Mutating a minibinder against a Sinobacterium protein

The target is the SEC-C motif-containing protein from Sinobacterium.

Target sequence: MSPTSSPCYCGGDSYALCCQPIHSGSRYADNPEQLMRARYSACCRQDIDFLLATTHLSTQALYHANELQQWLDDIEWLSLRIISSSMSSAKLGHVDFVAFYHSNNPTTDNTPPVIRQHREYSRFQLEDTEQSSQWYFVSGEDRPDTPLERNQPCPCRSGKKYKKCCL

Starting binder sequence: QIDEETKKSIVRFFKKLIDFFEEEGGDSEEAIRLLREAKKAAEEGDLESMERYYEEFYEFIEKIRRFRKSRKLRRILHSHLMFPPQ

The predicted pose of the binder on its target:
């Protein structure tokens, strides 16, 4: 009998069945979208080691753990929305996503923080070894923020409309 | 071995950094030198040299307070991101 499972940060029903096996190394992501979800969940958990270990060697040196830690300290992640994912070959894929967040600056008293967006088109590459095949994040390209409609569900996942929650 | 799309992306990243330091002038000459060596190594597919020059560049700018605190520079450094600029 499994213990009570918590929802996944990435929007999946269960962290224990979704991103946790990828984080623990008991399985590898099957495709770019799964790796994207696992990397987002790692951001929520401040798992710098997972972020670096799943970055492709061609770009890994461009990231520093202390910069990642400082950046993550400044962010409260709210939700992830996958806009699209695609494969241009068996070993190359892309994910277009938006991550919604609050900055962790001290807010004025009881004023609700403004929802911010990180929209990115990310490239992923599959690398084969003798023992395994693993997807790696290579690089991302910023894209303009998505429009937020007043009547859409709030990105904070409160269950309220955006206009009645965080607008 | 680096595929061509990734190589172009890395070279573009170094060019953005070089352009930033050329606008800054002054005490930027060492940063520009290191970035040009990293860019050349990337163009040649020499990841080991690219990493070495980039690490030297990063250590250099961390010694200089105005670069540590430059939001414009940090935005460029993070342009390969899965995280927003500050």
């Amino acid at each position: 009998m499994s213990p009570t499972s918590s929802p996944c940060y990435c929007g999946g029903d269960s962290y224990a069945l979704c991103c946790q096996p990828i984080h623990s190394g008991s399985r590898y992501a099957d495709n770019p979208e799964q790796l994207m979800r696992a990397r987002y969940s790692a951001c929520c958990r401040q798992d710098i080691d997972f972020l670096l270990a799943t970055t492709h060697l061609s770009t890994q040196a461009l990231y520093h753990a202390n910069e990642l830690q400082q950046w993550l300290d400044d962010i409260e992640w709210l939700s992830l929305r996958i806009i699209s994912s695609s494969m241009s070959s068996a070993k190359l894929g892309h994910v277009d996503f938006v991550a919604f967040y609050h900055s962790n600056n001290p807010t004025t008293d009881n004023t609700p923080p403004v929802i911010r967006q990180h929209r990115e088109y990310s490239r992923f590459q599959l690398e084969d070894t003798e023992q395994s095949s693993q997807w790696y994040f290579v690089s991302g390209e910023d894209r303009p923020d998505t429009p937020l409609e007043r009547n859409q569900p709030c990105p904070c996942r409160s269950g309220k409309k955006y206009k009645k929650c965080c607008l | 071995q680096i595929d061509e799309e990734t190589k172009k992306s890395i070279v573009r990243f170094f060019k953005k950094l070089i352009d930033f330091f050329e606008e800054e002038g002054g005490d930027s000459e060492e940063a520009i030198r290191l970035l040009r060596e990293a860019k050349k190594a990337a163009e040649e597919g020499d990841l080991e040299s690219m990493e070495r020059y980039y690490e030297e560049f990063y250590e250099f700018i961390e010694k200089i307070r105005r670069f540590r605190k430059s939001r414009k520079l940090r935005r460029i450094l993070h342009s390969h991101l899965m995280f927003p600029p500050q």

All structures and outcomes here come from computation, not measurement.

Trial 1 is F14H+E62F+P84K. Binder Phe14 touches target Leu62, binder Glu62 sits near the like-charged target Glu67, and binder Pro84 meets target His118. Is the set predicted to help, hurt or be neutral?

Result: It hurts, so the starting binder remains the working design. Lys84 gains a backbone hydrogen bond to target His118 and a salt bridge to Asp142, but His14 only grazes the target and Phe62 finds no steady partner. Lost hydrophobic packing may outweigh the polar gains.

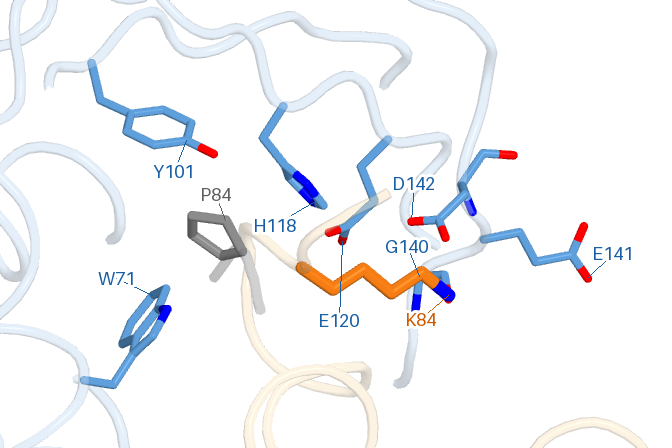
P84K near target His118 and Asp142, with the old side chain gray, the new one orange and target residues blue. The close-ups each come from a single predicted structure, whose polar contacts are dashed; the text counts only contacts that most of the models share.

Trial 2 is L47R, in helix 3, where the leucine rests against target Ser58. What is the predicted consequence for binding?

Result: Enhanced binding, and the mutation is kept. Arg47 lies against target Leu57, while binder Tyr54 gains contact with target His64 and binder Tyr58 hydrogen-bonds to target Asn66. Arginine's long, polar-tipped chain may suit this site better.

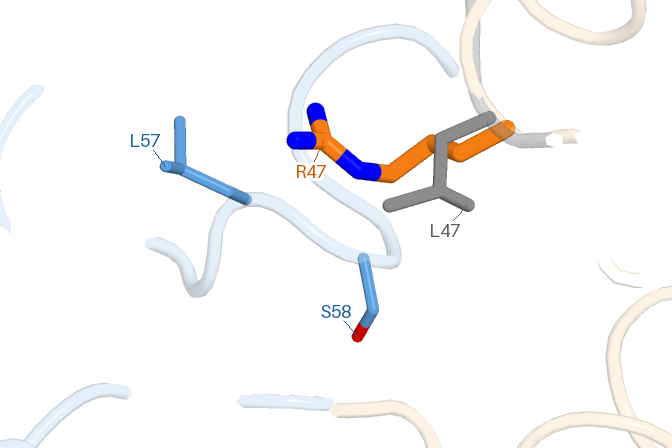
L47R beside target Leu57 and Ser58.

Trial 3 is M50Y+H78V+F83G. Binder Met50 grazes target Ser58, and binder His78 hydrogen-bonds to target Glu67 and touches Trp71. Binder Phe83 sits among target residues including Met36, Tyr40 and Phe97. If built, would this variant be expected to outbind the working design?

Result: Most likely, by a large margin, and all three mutations carry forward. Tyr50 hydrogen-bonds to the backbone of target Ser58, Val78 nestles against target Glu67, Leu68 and Trp71, and the Gly83 backbone bonds to target His118. Tyrosine's reach, valine's compact shape and glycine's flexibility could each contribute.

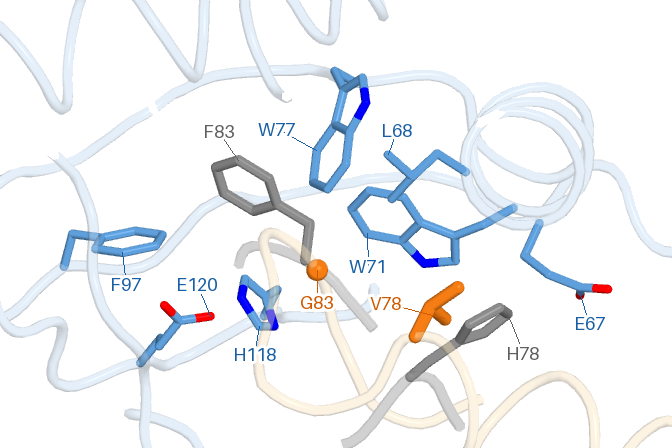
H78V+F83G with target Glu67, Leu68, Trp71 and His118.

Trial 4 is P84A, in the binder's C-terminal tail, where the proline contacts target Ile75, Tyr101 and His118. Is modelled binding better or worse?

Result: Neither; it looks about equal, and proline stays. Ala84 only brushes target Asp142, suggesting that the proline's contacts are dispensable.

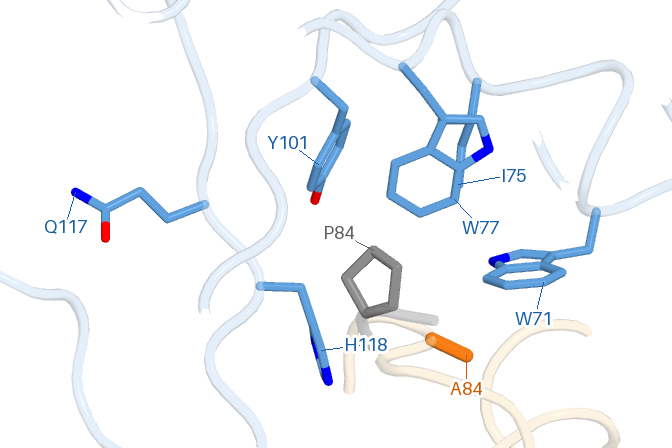
P84A near target Ile75, Tyr101 and His118.

Trial 5 is S79V, at a loop serine with no steady target partner. Does it damage the predicted interface?

Result: Yes, binding likely suffers, and serine stays. Val79 scarcely reaches target Asp142, and binder Ile2 loses target Ser58. The local contacts explain little, though a branched side chain might constrain the loop.

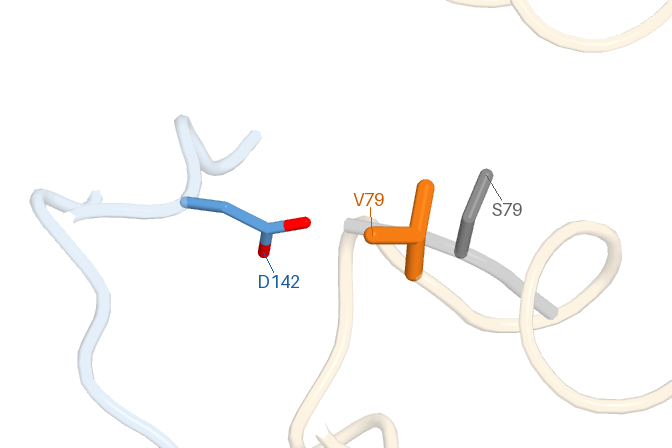
S79V near target Asp142.

Trial 6 is R47T+E51Q+P85F. Binder Arg47 and Glu51 touch target Leu57 and Ala61 respectively, while binder Pro85 skims target Tyr101 and His118. Does the set reduce predicted affinity?

Result: Yes, it seems to fall sharply, and the set is dropped. Phe85 gains broad contact around target Trp71, Trp77 and Tyr101, and Gln51 bonds to the target backbone. However, Thr47 hardly reaches the target, and binder Ile2, Thr6 and Ile10 lose interactions. The gains may come at the expense of seating the binder's N-terminal end.

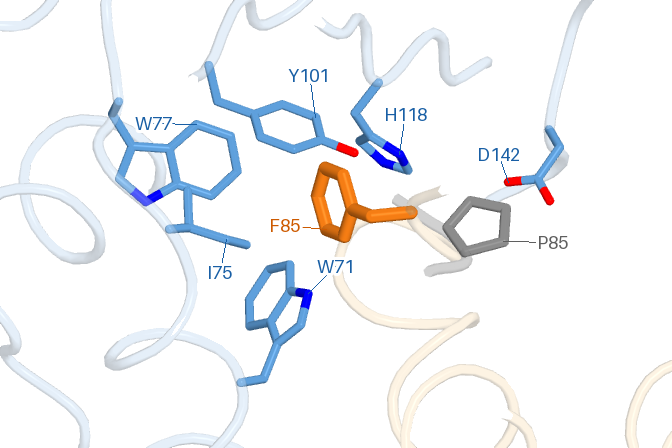
P85F among target Trp71, Trp77, Tyr101 and His118.

Trial 7 is R12K+L81M+M82F. Binder Arg12 grazes target Glu141. In the tail, Leu81 lies against target Tyr63, Leu68 and Phe137, and Met82 against target Trp71. Does the prediction rate this helpful, harmful or neutral?

Result: Neutral, so none is kept. Lys12 forms a salt bridge with target Glu141, Met81 trades target Leu68 for Arg39, and Phe82 enters the target's hydrophobic patch around Met36, Tyr40 and Phe97. Gains and losses may cancel.

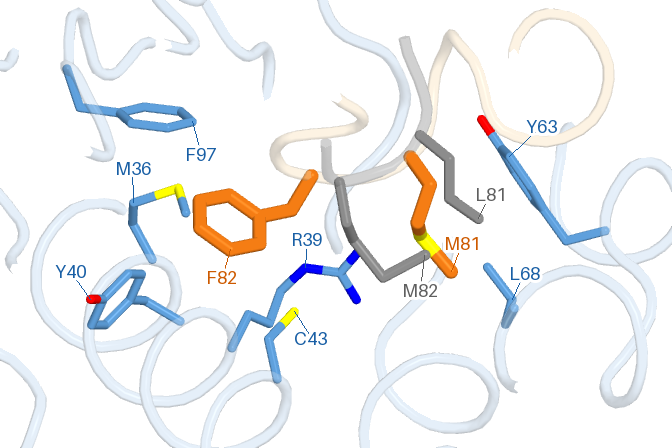
L81M+M82F with target Met36, Tyr40, Tyr63 and Phe97.

Trial 8 is R12K alone, at the helix 1 arginine that just reaches target Glu141. How is binding expected to respond?

Result: It is essentially unaltered, and arginine stays. This time Lys12 only brushes that glutamate, so the salt bridge does not appear to be a dependable effect of lysine.

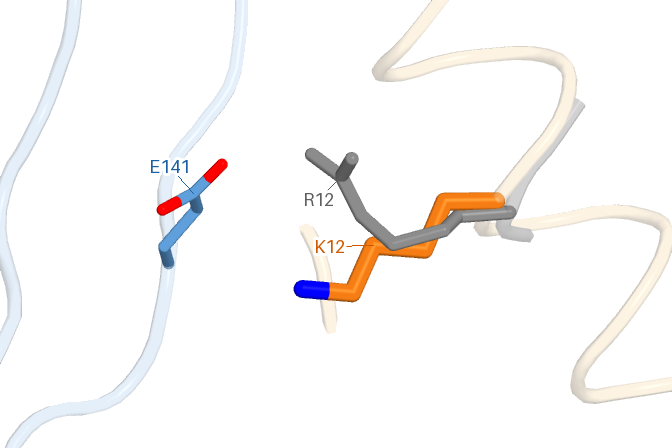
R12K near target Glu141.

Trial 9 is S9A, at a helix 1 serine that hydrogen-bonds to target Ser139. Would this variant beat the working design in predicted binding?

Result: Probably not; they would be even, and serine stays. Alanine lacks the hydroxyl and keeps only faint contact. The bond may be worth little because water can replace it.

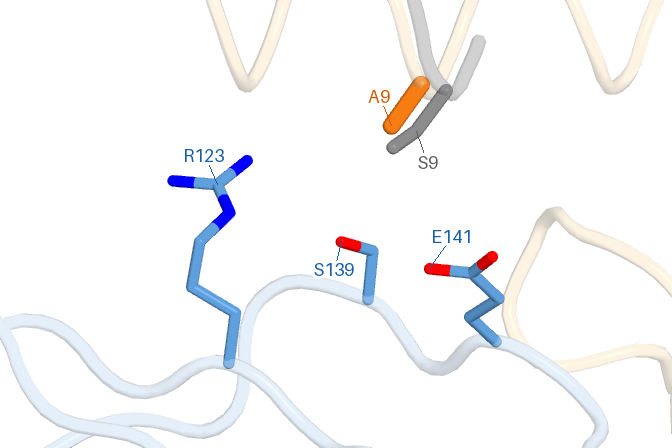
S9A with target Arg123, Ser139 and Glu141.

Trial 10 is I2L+L77R+P84A. Binder Ile2 touches target Ser58, binder Leu77 touches target Glu67, and binder Pro84 meets target Ile75, Tyr101 and His118. Does computed binding end up better or worse?

Result: Worse, and the working design stands. Leu2 keeps its partner, Arg77 hydrogen-bonds to target Gln70, and Ala84 meets target Trp71. The binder shifts, its Thr6 and Ile10 lose packing, and its Arg74 loses a bond to target Gln70. Since P84A alone is neutral and I2L is conservative, Arg77 competing with Arg74 is a plausible cause.

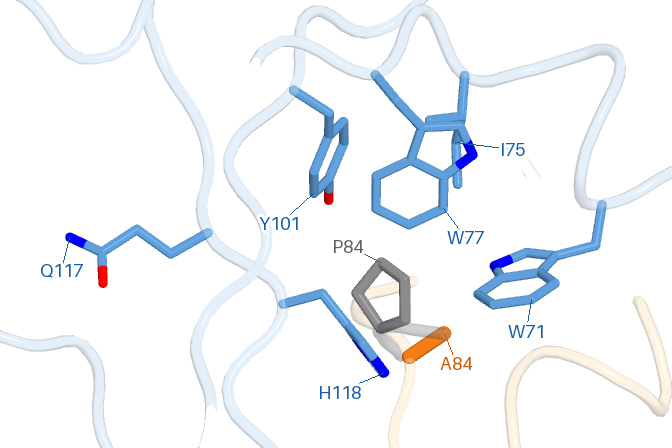
P84A with target Trp71, Ile75 and Tyr101.

Trial 11 is Y50T+E55I+H80F. Binder Tyr50 hydrogen-bonds to target Ser58, binder Glu55 to target His64, and the binder His80 backbone to target Gly140. Is the modelled interface harmed?

Result: Yes, binding likely suffers greatly, and the set is discarded. Phe80 keeps the backbone bond and adds contact with target Thr59, Leu62 and Ser139, but Thr50 and Ile55 have no lasting partners. The lost helix 3 hydrogen bonds probably matter more than the added packing.

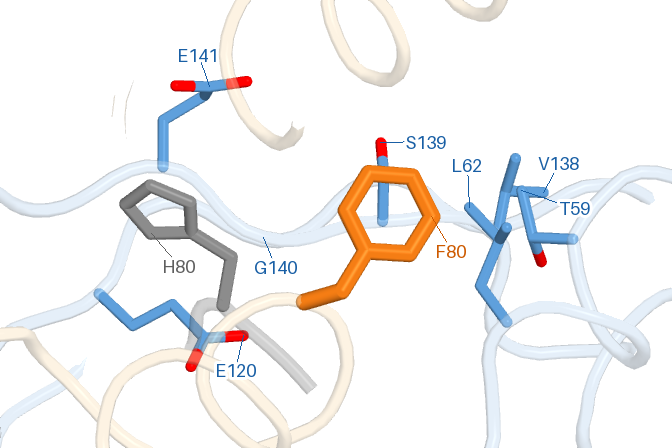
H80F among target Thr59, Leu62, Ser139 and Gly140.

Trial 12 is P85V, at the tail proline that skims target Tyr101 and His118. Does computed affinity drop?

Result: No, it seems steady, and proline stays. Val85 sits more firmly against both residues, and binder Met82 also reaches target His118. Extra packing here apparently adds little.

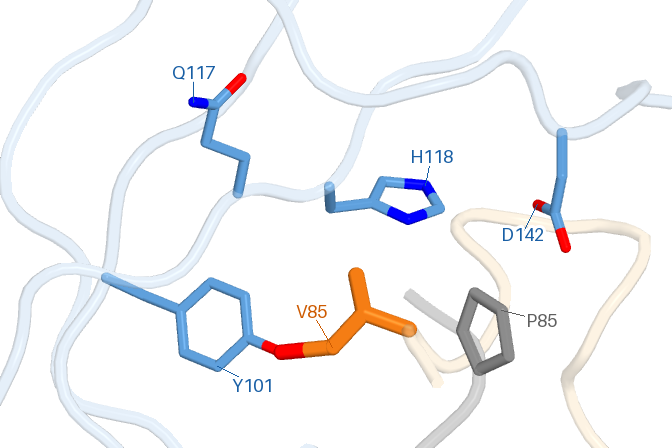
P85V beside target Tyr101 and His118.

Trial 13 is Q86N, at the binder's terminal glutamine, which leans on target Trp71. Is the expected effect helpful, harmful or neutral?

Result: Neutral, and glutamine stays. The shorter Asn86 leaves that tryptophan and lightly touches target Asp142, suggesting that the tail's tip contributes little.

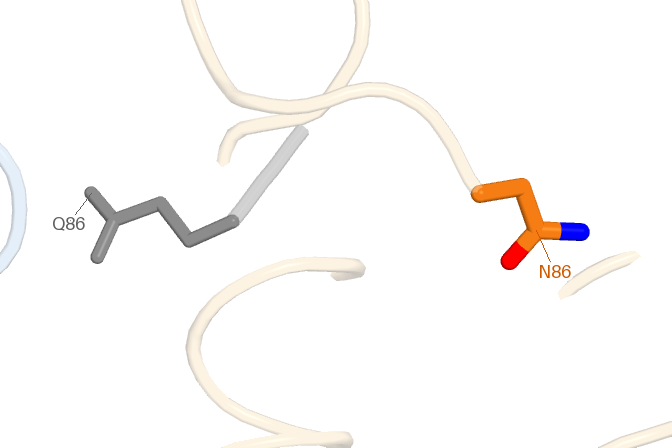
Q86N, with the old binder laid onto the new pose and no target residue close enough to draw.

Trial 14 is E5I+E51R+L81H. Binder Glu5 contacts target Arg123, binder Glu51 touches target Ala61, and binder Leu81 rests among target Tyr63, Leu68 and Phe137. What happens to predicted binding?

Result: It is reduced, and the set is dropped. Ile5 and Arg51 keep their partners, but His81 makes only glancing contacts, and binder Ser9 and Ile10 lose interactions. Polar histidine may suit the leucine's hydrophobic site poorly, though its effect is not isolated.

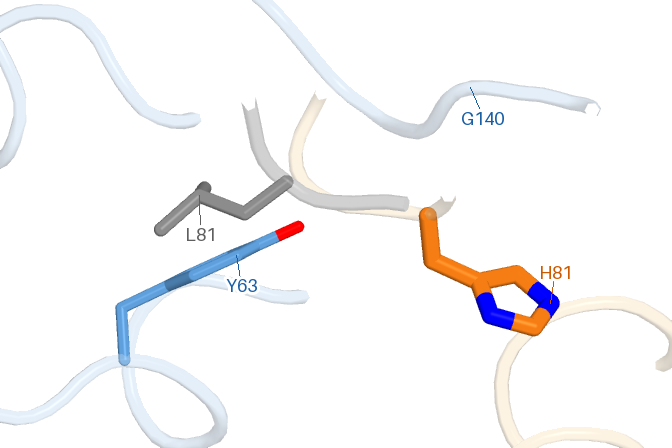
L81H near target Tyr63 and Gly140, with the old binder laid onto the new pose.

Trial 15 is Y50Q+L81W+P84H. Binder Tyr50 bonds to target Ser58, binder Leu81 touches target Tyr63, Leu68 and Phe137, and binder Pro84 meets target Ile75, Tyr101 and His118. Would this variant be expected to bind more tightly than the working design?

Result: Probably not; it would fall short, and it is set aside. Gln50 loses the hydrogen bond, Trp81 exchanges target Leu68 for Arg39, and His84 has no stable contact. Similar contact changes at 81 and 84 are tolerated in trials 7 and 4, which points tentatively to the loss of Tyr50 or to tryptophan's bulk.

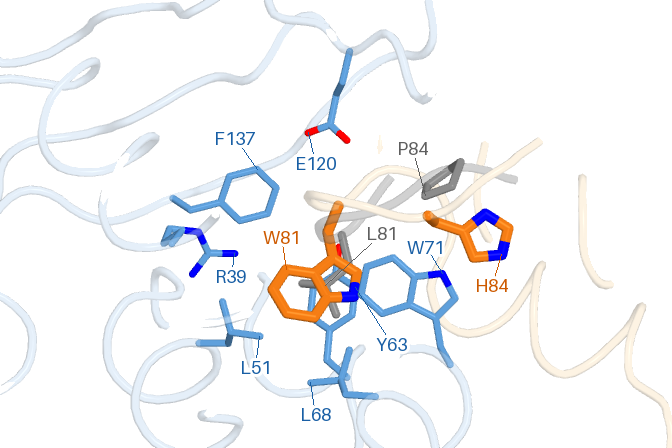
L81W+P84H with target Arg39, Tyr63, Leu68 and Phe137.

Trial 16 is E55L, at the helix 3 glutamate that hydrogen-bonds to target His64. Does it leave predicted binding better or worse?

Result: Worse, so glutamate stays. Leu55 only grazes the histidine, and a new salt bridge from binder Arg71 to target Asp74 does not compensate. This single mutation suggests that target His64 favors a hydrogen-bonding partner, consistent with trial 11.

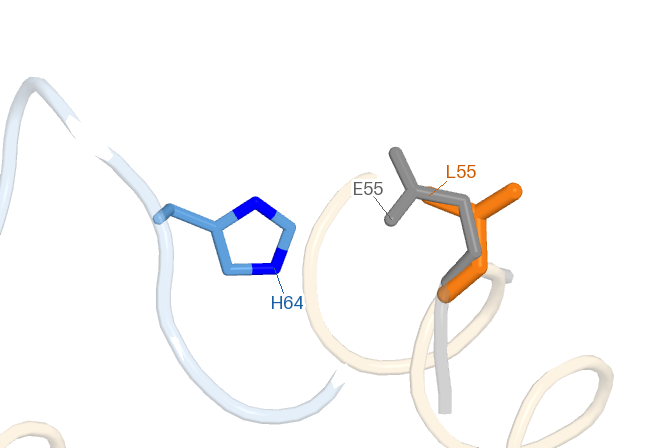
E55L beside target His64.

Trial 17 is I2L+F13K+E62Q. Binder Ile2 touches target Ser58, binder Phe13 touches target Leu62, and binder Glu62 lies near target Glu67. Does the set damage the computed interface?

Result: No, it likely benefits binding, and this becomes the working design. Leu2 and Lys13 keep their partners, while binder Arg47, Arg71 and Arg74 gain contacts with target Ser58, Asp74 and Trp71 respectively. Uncharged Gln62 may relieve repulsion, but the trial 1 set also removes that charge and fares worse, so the credit is uncertain.

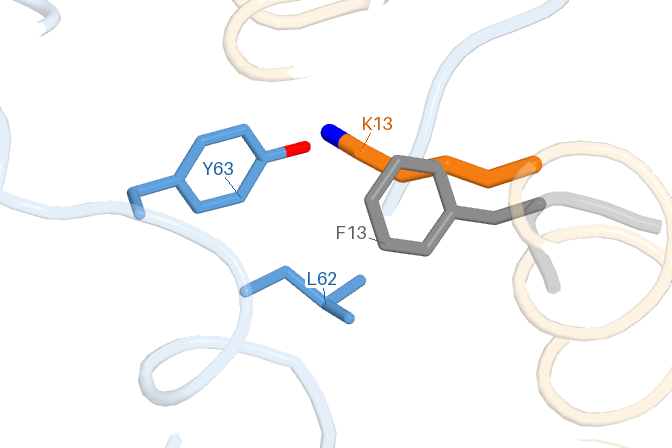
F13K beside target Leu62 and Tyr63.

Trial 18 is E5L+K13E+S79D. Binder Glu5 forms a salt bridge with target Arg123, binder Lys13 lies along target Leu62, and binder Ser79 now has a backbone hydrogen bond with target Tyr63. Is predicted affinity reduced?

Result: Yes, it seems to fall steeply, and none is kept. Leu5 still contacts the arginine but loses the salt bridge, Glu13 disengages, and Asp79 sits near target Asp142. Lost attraction, lost packing and new repulsion may all contribute.

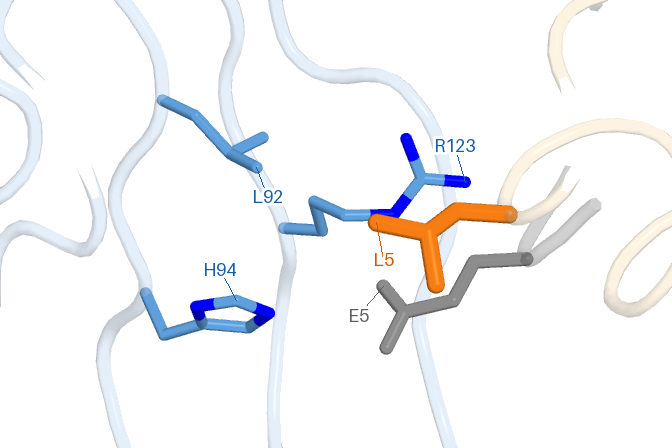
E5L near target Leu92, His94 and Arg123.

The best design overall comes from trial 17 and carries I2L+F13K+L47R+M50Y+E62Q+H78V+F83G. It is predicted to bind far better than the starting binder, with a confidently modelled interface.

Final sequence: QLDEETKKSIVRKFKKLIDFFEEEGGDSEEAIRLLREAKKAAEEGDRESYERYYEEFYEFIQKIRRFRKSRKLRRILVSHLMGPPQ

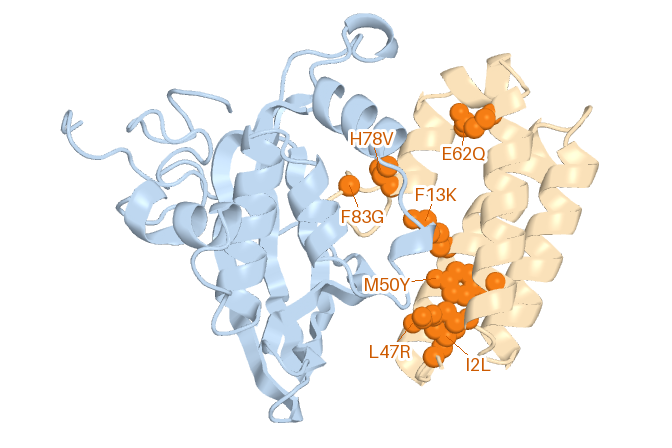
The whole final complex, with the target pale blue, the binder pale orange and side chains that differ from the start as orange spheres.

The predictions favor a binder whose helices 1 and 3 cover the target from Leu57 to Glu67. That means arginine at 47 against target Leu57 and Ser58, tyrosine at 50 reaching the Ser58 backbone, and aromatic rings at 14 and 54 against target Leu62, where lysine at 13 also serves. Binder Glu55 and Tyr58 supply hydrogen bonds to target His64 and Glu67, while the binder's acidic Asp3 and Glu5 pair with target Arg123.

In helix 5, they favor arginines at 71 and 74 facing target Asp74 and Glu67, and a compact hydrophobic residue at 78. The favored tail has leucine at 81 against target Tyr63, Leu68 and Phe137, a hydrophobic residue at 82 for the patch around target Phe97, and glycine at 83 bonding to target His118. Binder positions 9, 12 and 84 to 86 tolerate the modest single mutations tried.

The predictions disfavor replacing the hydrogen-bonding side chains at 50 and 55, placing valine or aspartate at 79, and placing histidine or tryptophan at 81. Among these preferences, only L47R, E55L and S79V are tested alone; the rest are inferred from combined mutations or modelled contacts.